# Side chains at the interface of a FidL minibinder

The site on FidL, a protein from Enterobacterales, posed a problem of mixed chemistry. It was made largely of β-strands, with hydrophobic side chains lying close to charges of both signs. Covering nonpolar surface is generally favorable, but stripping water from a charge or a backbone amide is costly unless a new partner takes its place. A binder had to strike that balance within a small area.

The FidL target sequence: MCCGEVRVSEGNEKYRIRKEYDVNVYLSDKNRALIFIDGVFICEDDIPLTVQRTFSFDSVWNENHLLVKNVALDKNPEDNAPDDAFSMIGENDILEFEMLTRDVYLISTAWSKLACNIR

The starting minibinder, 67 residues long: PRVKQETFRSGGDTYFHFLVEDTENDGYIIALRVKNDLLLRKDVTADDDDEAIAIFDEFVKEVLANV

Co-folded model of the target and the binder:
């Protein structure tokens, strides 16, 4: 049921993946973080799928890099999107934080980027 | 503030498109990144989220058409 990523190449039709998420990142002074994702995962030819899930994990900081430990994922029963609809948070991943605006950070891994509002 | 993004792959590269509300300037920012490079940052004036999203969707279509 995974639609894959959309790409464009010369002369070939490609599937497009669209993610319309509200992402809320809560960073605690106790080295624990929560990321709540709420929205829709859309493949070009399919009905939009619901994403409603919360990642919680321990955070180990080094400057602007966060090492992810002890990941827990809680999915709302209505969440019917593939597990990889949001796959940025895994055990031992390193997240790099870059400020785009005063209220928005770009969070990056080696292969994925997410812009989010961080309080 | 709302953030939207759209991602596609072309030619072995991943194109990340971001629409970000810029509350400091009462506007929006559209950004395009490919790999670790910022290719475009554009300030957008829109009356509301729906207008900003429409501008963003057109931008993504233009990028997709030109890759």
């Amino acid at each position: 049921m995974c639609c894959g990523e959309v790409r464009v190449s010369e002369g070939n039709e490609k599937y497009r993946i669209r993610k319309e998420y509200d992402v809320n990142v809560y960073l605690s002074d106790k080295n624990r973080a929560l990321i709540f994702i709420d929205g829709v995962f859309i493949c070009e030819d399919d009905i939009p799928l619901t994403v409603q899930r919360t990642f919680s994990f321990d955070s180990v900081w080094n400057e602007n890099h966060l090492l992810v430990k002890n990941v827990a994922l809680d999915k709302n029963p209505e969440d019917n999107a593939p597990d990889d609809a949001f796959s940025m948070i895994g055990e031992n991943d390193i997240l790099e934080f870059e400020m785009l605006t005063r209220d928005v950070y770009l969070i990056s891994t080696a292969w994925s980027k997410l812009a989010c509002n961080i309080r | 503030p709302r953030v939207k993004q759209e991602t596609f792959r072309s030619g072995g590269d991943t194109y990340f498109h971001f629409l970000v509300e810029d509350t400091e300037n009462d506007g929006y920012i559209i950004a395009l990144r490919v790999k670790n490079d910022l290719l475009l940052r554009k300030d957008v004036t829109a009356d509301d989220d729906d207008e900003a999203i429409a501008i963003f969707d057109e931008f993504v279509k233009e990028v997709l058409a030109n890759v």

Every structure and every change in binding described here was computed, and none was measured in the laboratory. Each mutant carried a single substitution in the binder and was compared with the baseline, meaning the best design up to that point.

## Ala31 to Phe

The series began on the binder's third strand, where Ala31 was changed to Phe. The alanine had no contacts that could be assigned, because the starting design could not be placed reliably on FidL. The modelled interface improved, and this mutant became the baseline.

Phe31 rested against Leu100 and Thr101 of the target. Its ring probably reached nonpolar surface that the methyl group of alanine was too small to cover.

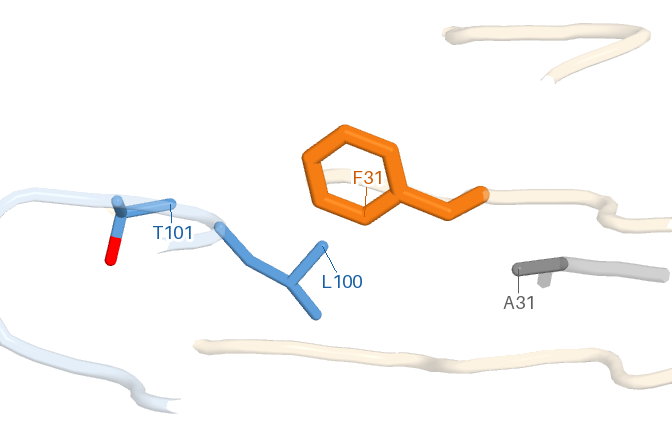
Ala31 to Phe, with the old side chain in gray, the new one in orange, and target residues Leu100 and Thr101 in blue. In every panel, a dashed line is a polar contact in that particular model; the description keeps to bonds found in a majority of the models.

## Thr7 to Lys

On the binder's first strand, Thr7 was replaced by Lys. The threonine's backbone had been hydrogen-bonded to the backbone of target Ser9. This substitution was predicted to be severely damaging, and Thr7 stayed.

The mutant had no dependable placement, so there were no new contacts to inspect. Lysine can make the same backbone bond, which suggested a side-chain effect: β-branched threonine favors an extended strand, and a long, charged replacement may have fitted poorly.

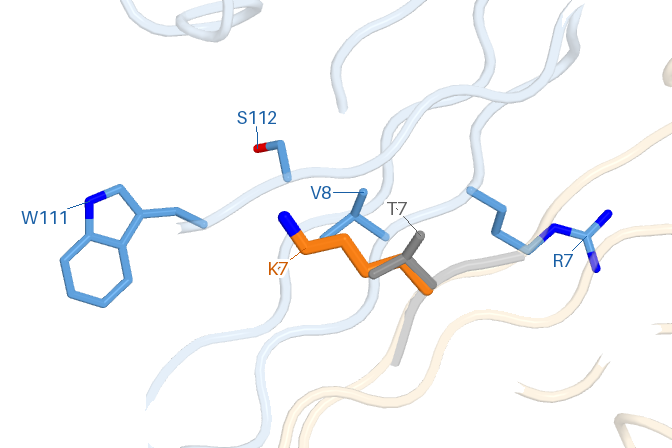
Thr7 to Lys, laid onto the earlier design's pose, with target Arg7, Val8, Trp111 and Ser112.

## Arg9 to Gln

Farther along that strand, Arg9 was changed to Gln. The arginine had lain against target Glu10 in a salt bridge, paired its backbone with Gly11, and hydrogen-bonded to the backbone of Trp111. The mutant was expected to be a much weaker binder and was set aside.

Once again, the binder's position on FidL became uncertain. Glutamine can form hydrogen bonds, but it is shorter and neutral, so arginine's reach, its charge or both seemed to matter.

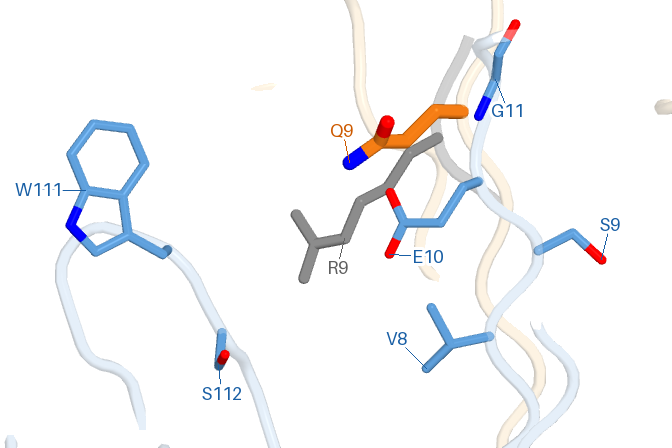
Arg9 to Gln, superimposed on the earlier design's pose, with target residues including Glu10, Gly11 and Trp111.

## Arg2 to Val

Near the binder's amino terminus, Val replaced Arg2, which had only grazed target Asn117. The substitution was predicted to improve binding and was carried forward with Phe31.

Val2 nestled against target Val104, Ala115, Cys116 and Asn117, and its backbone hydrogen-bonded to Asn117. Elsewhere, binder Arg33 came against target Lys113, while binder Val3 lost touch with Ala115 and Asn117, and binder Gln5 lost a bond to the Lys113 backbone. A compact, strand-favoring side chain apparently suited this mostly nonpolar patch better than a long, charged one.

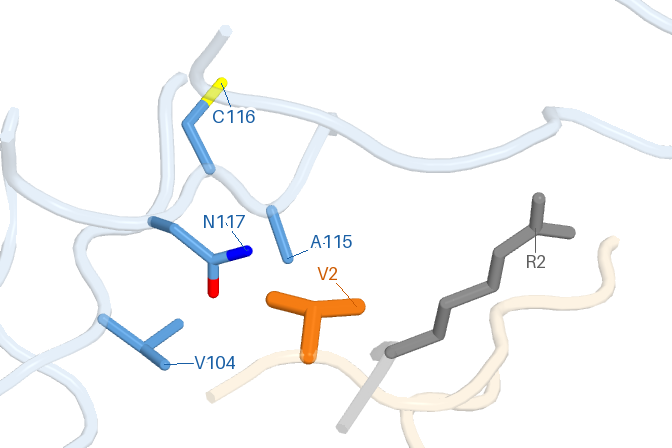
Arg2 to Val, with the old binder laid onto the new pose beside target Val104, Ala115, Cys116 and Asn117.

## Glu6 to His

Next, Glu6 of the binder's first strand became His. The glutamate had leaned on target Arg7 and formed a salt bridge with it. Predicted binding was essentially unchanged, so the baseline kept Glu6.

His6 hydrogen-bonded to target Ser9 and lay against Ser9 and Glu10. Binder Gln5 gained contacts with target Val8 and Ser9, while binder Val20 lost its contact with Val104, among other shifts. Either the salt bridge had contributed little or the new contacts made up for it.

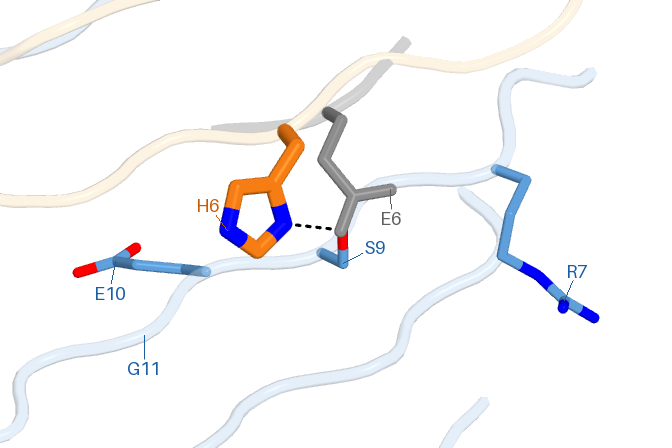
Glu6 to His, shown with target Arg7, Ser9, Glu10 and Gly11.

## Val2 to Ile

Binder Val2, seated against target Val104 and the stretch from Ala115 to Asn117, was enlarged to Ile. The modelled interface neither improved nor deteriorated appreciably, and valine was retained.

Ile2 kept the contacts with Val104, Ala115 and Asn117, including the backbone hydrogen bond, though not the one with Cys116. Both residues are hydrophobic and β-branched, and that shared character seemed to count for more than the extra carbon.

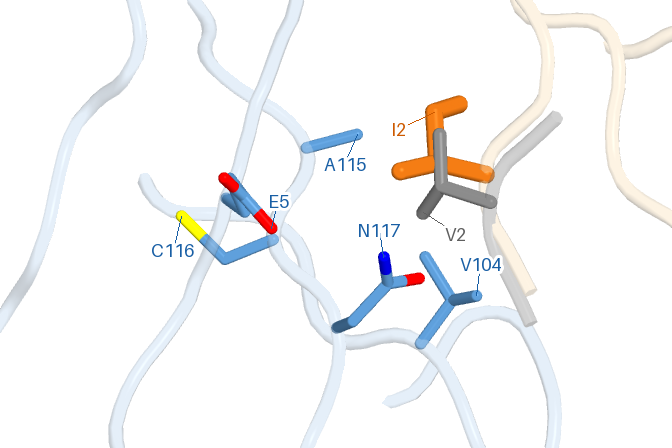
Val2 to Ile, beside target Glu5, Val104, Ala115, Cys116 and Asn117.

## Arg33 to Tyr

On the binder's third strand, Arg33 was changed to Tyr. The arginine had formed a salt bridge with target Glu98 while also lying against Lys113, close to its positive charge. This substitution was predicted to be advantageous, and it joined the baseline.

Tyr33 hydrogen-bonded to Glu98 and made contact with target Leu100, Leu106 and Lys113. Binder Asn36 gained a hydrogen bond to Lys113, although Phe31 lost touch with target Thr101. Tyrosine plausibly suited this mixed surface because it kept a polar partner for the glutamate, covered the leucines and removed the repulsion from the lysine.

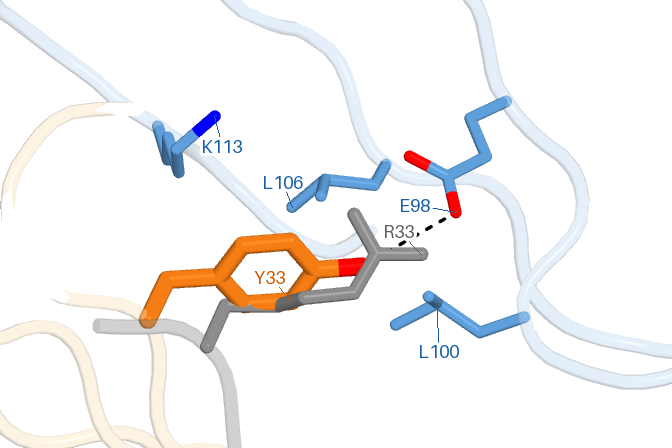
Arg33 to Tyr, among target Glu98, Leu100, Leu106 and Lys113.

## Gln5 to Leu

Back on the first strand, Leu took the place of binder Gln5, which had touched target Val6 and Ala115 and hydrogen-bonded to the Ala115 backbone. The change was predicted to be tolerated, without any clear gain, and was not kept.

Leu5 lay against target Glu5 and Arg7 instead. Binder Val2, Phe18 and Val20 lost contact with Cys116, Lys113 and Val104, respectively, while Asn36 gained a bond to the backbone of target Ala110. The contacts did not readily explain why these losses cost so little.

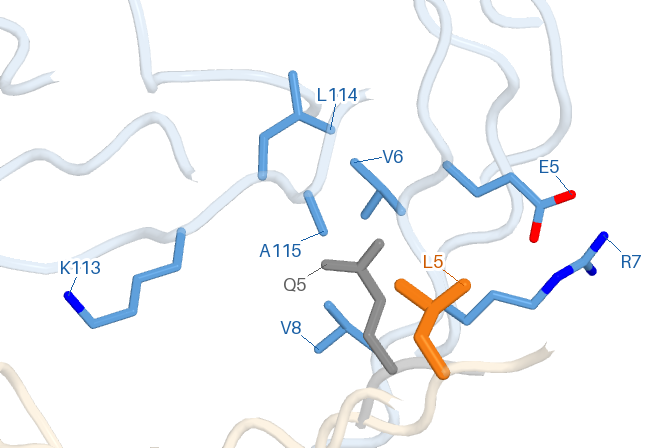
Gln5 to Leu, with target residues including Glu5, Val6, Arg7 and Ala115.

## Asn36 to Gly

In a binder loop, Asn36 was changed to Gly. The asparagine had been hydrogen-bonded to target Lys113. The mutant was expected to bind about as well as the baseline, which stayed as it was.

Gly36 only brushed Lys113, and binder Phe18 picked up a contact with target Leu114. The hydrogen bond appeared dispensable, perhaps because water could serve the lysine equally well.

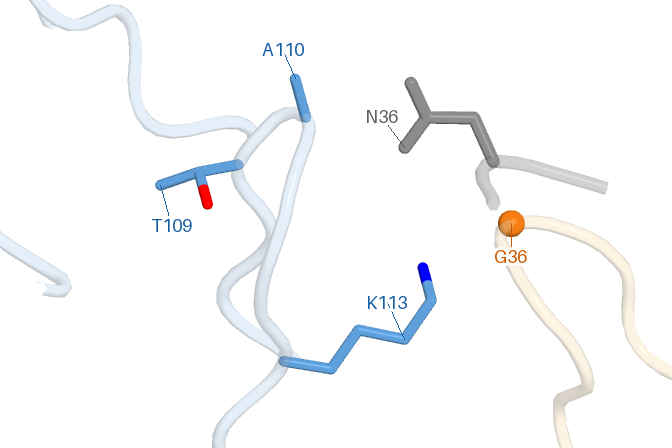
Asn36 to Gly, near target Thr109, Ala110 and Lys113.

## Arg9 to Thr

Binder Arg9 was then replaced by Thr. In this baseline, the arginine made a salt bridge with target Glu10 and a main-chain hydrogen bond with Gly11. The modelled interface deteriorated, and Arg9 remained.

Thr9 paired its backbone with target Ser9 instead, the salt bridge was gone, and binder Val20 lost contact with target Val104. The change of partner suggested that the strand pairing had shifted. Like glutamine, threonine lacked the long, positive side chain that may have held this segment in place.

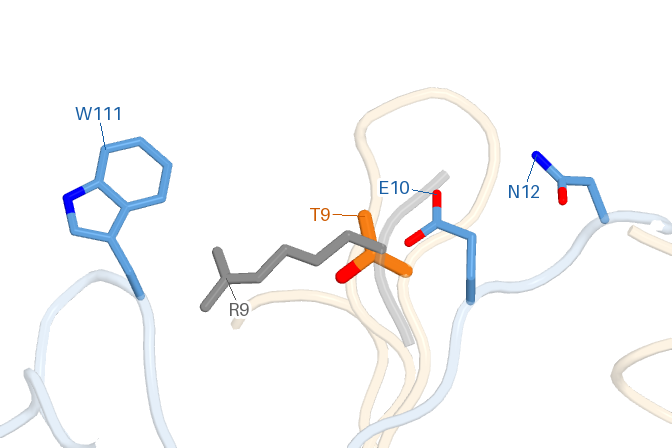
Arg9 to Thr, shown with target Glu10, Asn12 and Trp111.

## Phe8 to His

The neighboring binder residue, Phe8, had no consistent contact with FidL and was changed to His. This mutant was expected to be a stronger binder, and it became the baseline.

His8 made only glancing contact with target Gly11, but binder Arg9 regained its hydrogen bond to the backbone of target Trp111. The benefit may therefore have come indirectly, through the positioning of the arginine. The histidine's own contact was too slight to explain it.

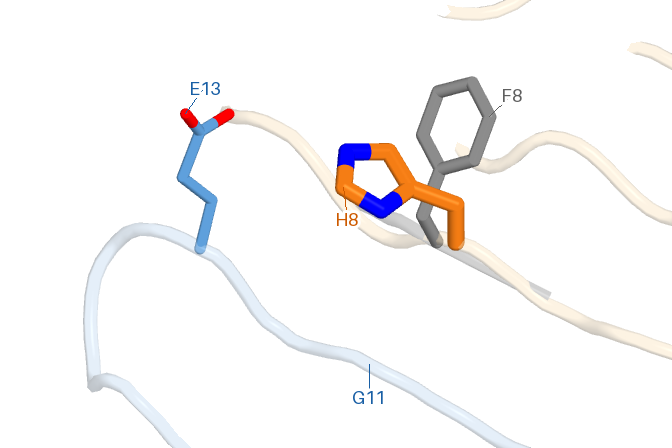
Phe8 to His, with target Gly11 and Glu13.

## Glu24 to Trp

Trp was substituted for Glu24, a binder loop residue that had rested on target Arg102 and formed a salt bridge with it. The predicted effect on binding was negligible, and the baseline kept the glutamate.

Trp24 also lay against Arg102. An aromatic ring can associate favorably with arginine, so one interaction may have replaced another, or this position may simply have contributed little.

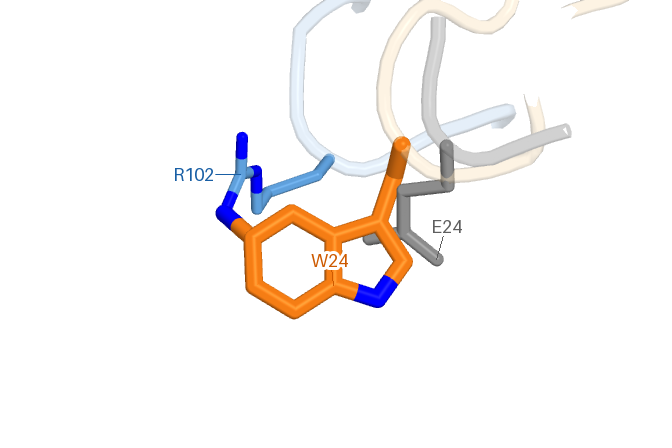
Glu24 to Trp, next to target Arg102.

## Glu6 to Gln

Binder Glu6, which by now only skimmed target Ser9, was changed to its neutral counterpart, Gln. The modelled interface held steady, and the substitution was not carried forward.

Gln6 had the same marginal contact with Ser9. Together with the histidine mutant, this suggested that a negative charge was unnecessary here.

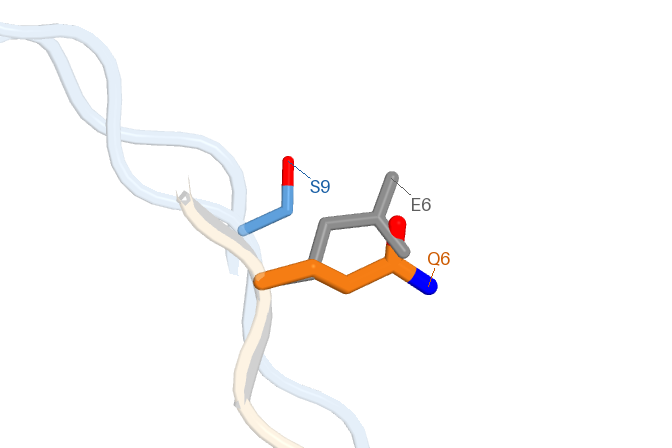
Glu6 to Gln, beside target Ser9.

## Phe18 to Leu

On the binder's second strand, Phe18 became Leu. The ring had covered target Leu106, Lys113 and Ala115. This substitution was predicted to be roughly neutral, so Phe18 stayed.

Leu18 reached only Ala115, but binder Phe16 shifted from target Ser112 to Leu106. Binder Ser10 and Asn36 gained contacts with Glu13 and the Thr109 backbone, while Thr23 and Tyr33 lost their hydrogen bonds to target Asp103 and Glu98. The nearby Phe16 may have compensated by covering some of the vacated surface.

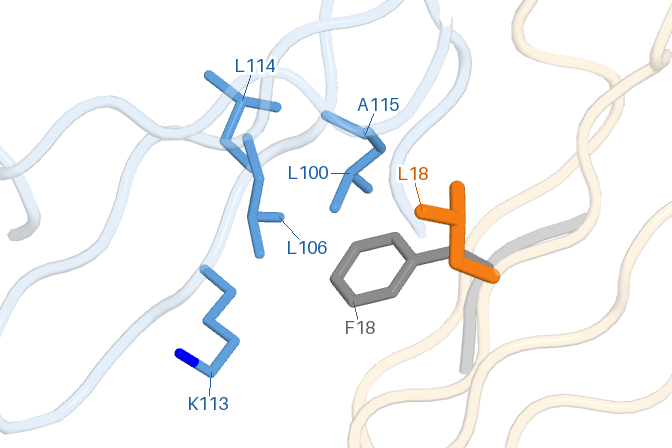
Phe18 to Leu, among target Leu100, Leu106, Lys113, Leu114 and Ala115.

## Arg9 to Thr, alongside His8

Arg9 to Thr was tried again, this time in the binder carrying His8. Here the arginine touched target Glu10 and Asn12, formed the Glu10 salt bridge, and paired its backbone with Gly11 and Glu13. It also hydrogen-bonded to Ser112 and the Trp111 backbone. The substitution was predicted to impair binding severely and was rejected.

No reliable arrangement of the complex emerged. The penalty exceeded that of the same substitution earlier, possibly because a wider network now depended on the arginine.

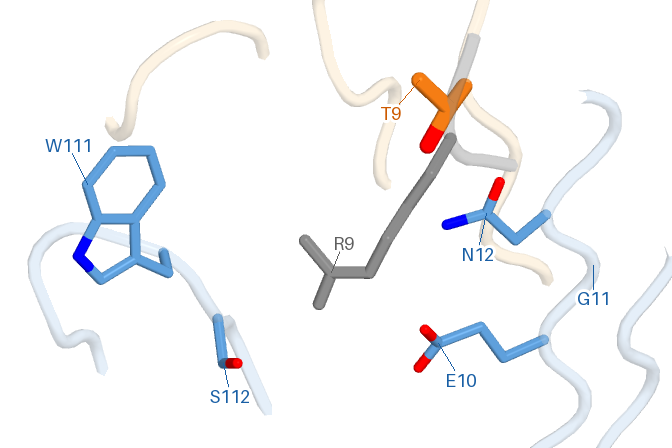
Arg9 to Thr, laid onto the earlier design's pose, with target Glu10, Gly11, Asn12, Trp111 and Ser112.

## Glu6 to Gly

Binder Glu6, still in faint contact with target Ser9, was cut back to Gly. Predicted binding stayed about level, and the baseline was unchanged.

Gly6 likewise just brushed Ser9, and binder Tyr33 lost its hydrogen bond to target Glu98. With His, Gln and Gly all tolerated, the side chain at position 6 appeared to contribute little.

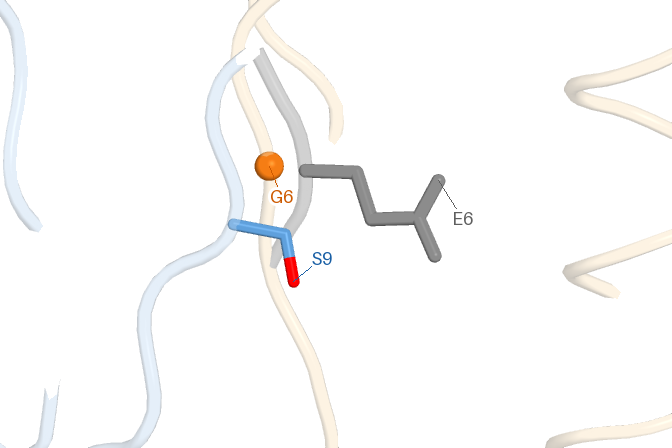
Glu6 to Gly, shown with target Ser9.

## Gln5 to Tyr

Binder Gln5 was changed to Tyr. In this baseline, the glutamine lay against target Val8 and Ala115, paired its backbone with Ser9, and hydrogen-bonded to the Ala115 backbone. The modelled interface deteriorated sharply, and Gln5 was retained.

Tyr5 instead touched target Gly4 and bonded to the Lys113 backbone. Binder Val2 lost contact with target Cys116, and Arg9 no longer rested on Glu10 or bonded to Trp111. Since leucine had been tolerated in an earlier baseline, the likelier cause was the bulky ring disturbing the strand, rather than the loss of the amide.

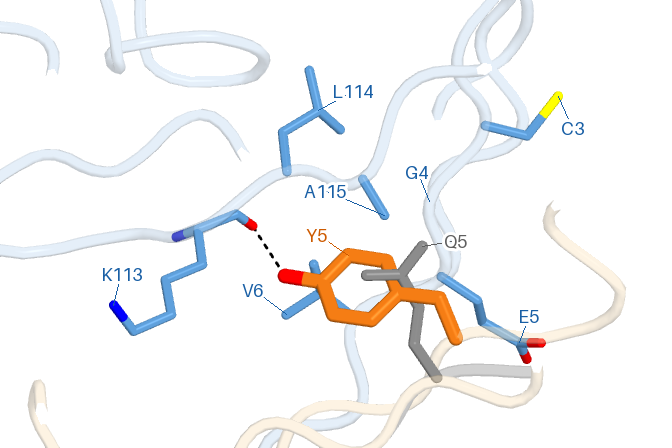
Gln5 to Tyr, with target residues including Gly4, Val6, Lys113 and Ala115.

## Ala31 to Phe, Arg2 to Val, Arg33 to Tyr and Phe8 to His together

The best design of the series carried these four substitutions. It had a confidently modelled interface and was expected to be a much stronger binder than the starting design.

Its sequence: PVVKQETHRSGGDTYFHFLVEDTENDGYIIFLYVKNDLLLRKDVTADDDDEAIAIFDEFVKEVLANV

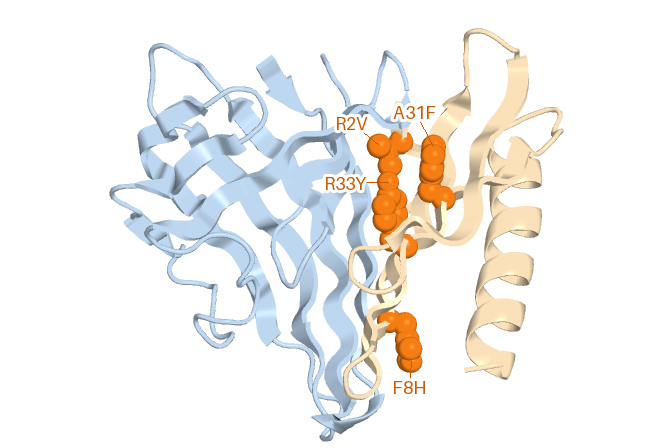
The whole final complex, with FidL in pale blue, the binder in pale orange, and the side chains that differ from the start as orange spheres.

So what did FidL want from a binder? The predictions favored a first strand that paired its backbone with target Ser9, Gly11 and Glu13, through binder positions 5, 7 and 9. Along that strand, they favored Val or Ile at position 2, against the patch around target Val104 and Ala115, and a medium-sized residue such as Gln or Leu at position 5. Thr was preferred at position 7, His over Phe at position 8, and Arg at position 9, where it reached target Glu10, Trp111 and Ser112.

On the binder's third strand, the predictions favored aromatic residues: Phe31 over target Leu100, and Tyr33 where Leu106 lay near the opposite charges of Glu98 and Lys113. Binder positions 6, 18, 24 and 36 accepted the replacements tried, even where a salt bridge or hydrogen bond was lost.

The choices to avoid, by the same predictions, were Arg at binder positions 2 and 33, Ala at 31, Lys at 7, a ring as bulky as Tyr at 5, and shorter, neutral replacements for Arg9.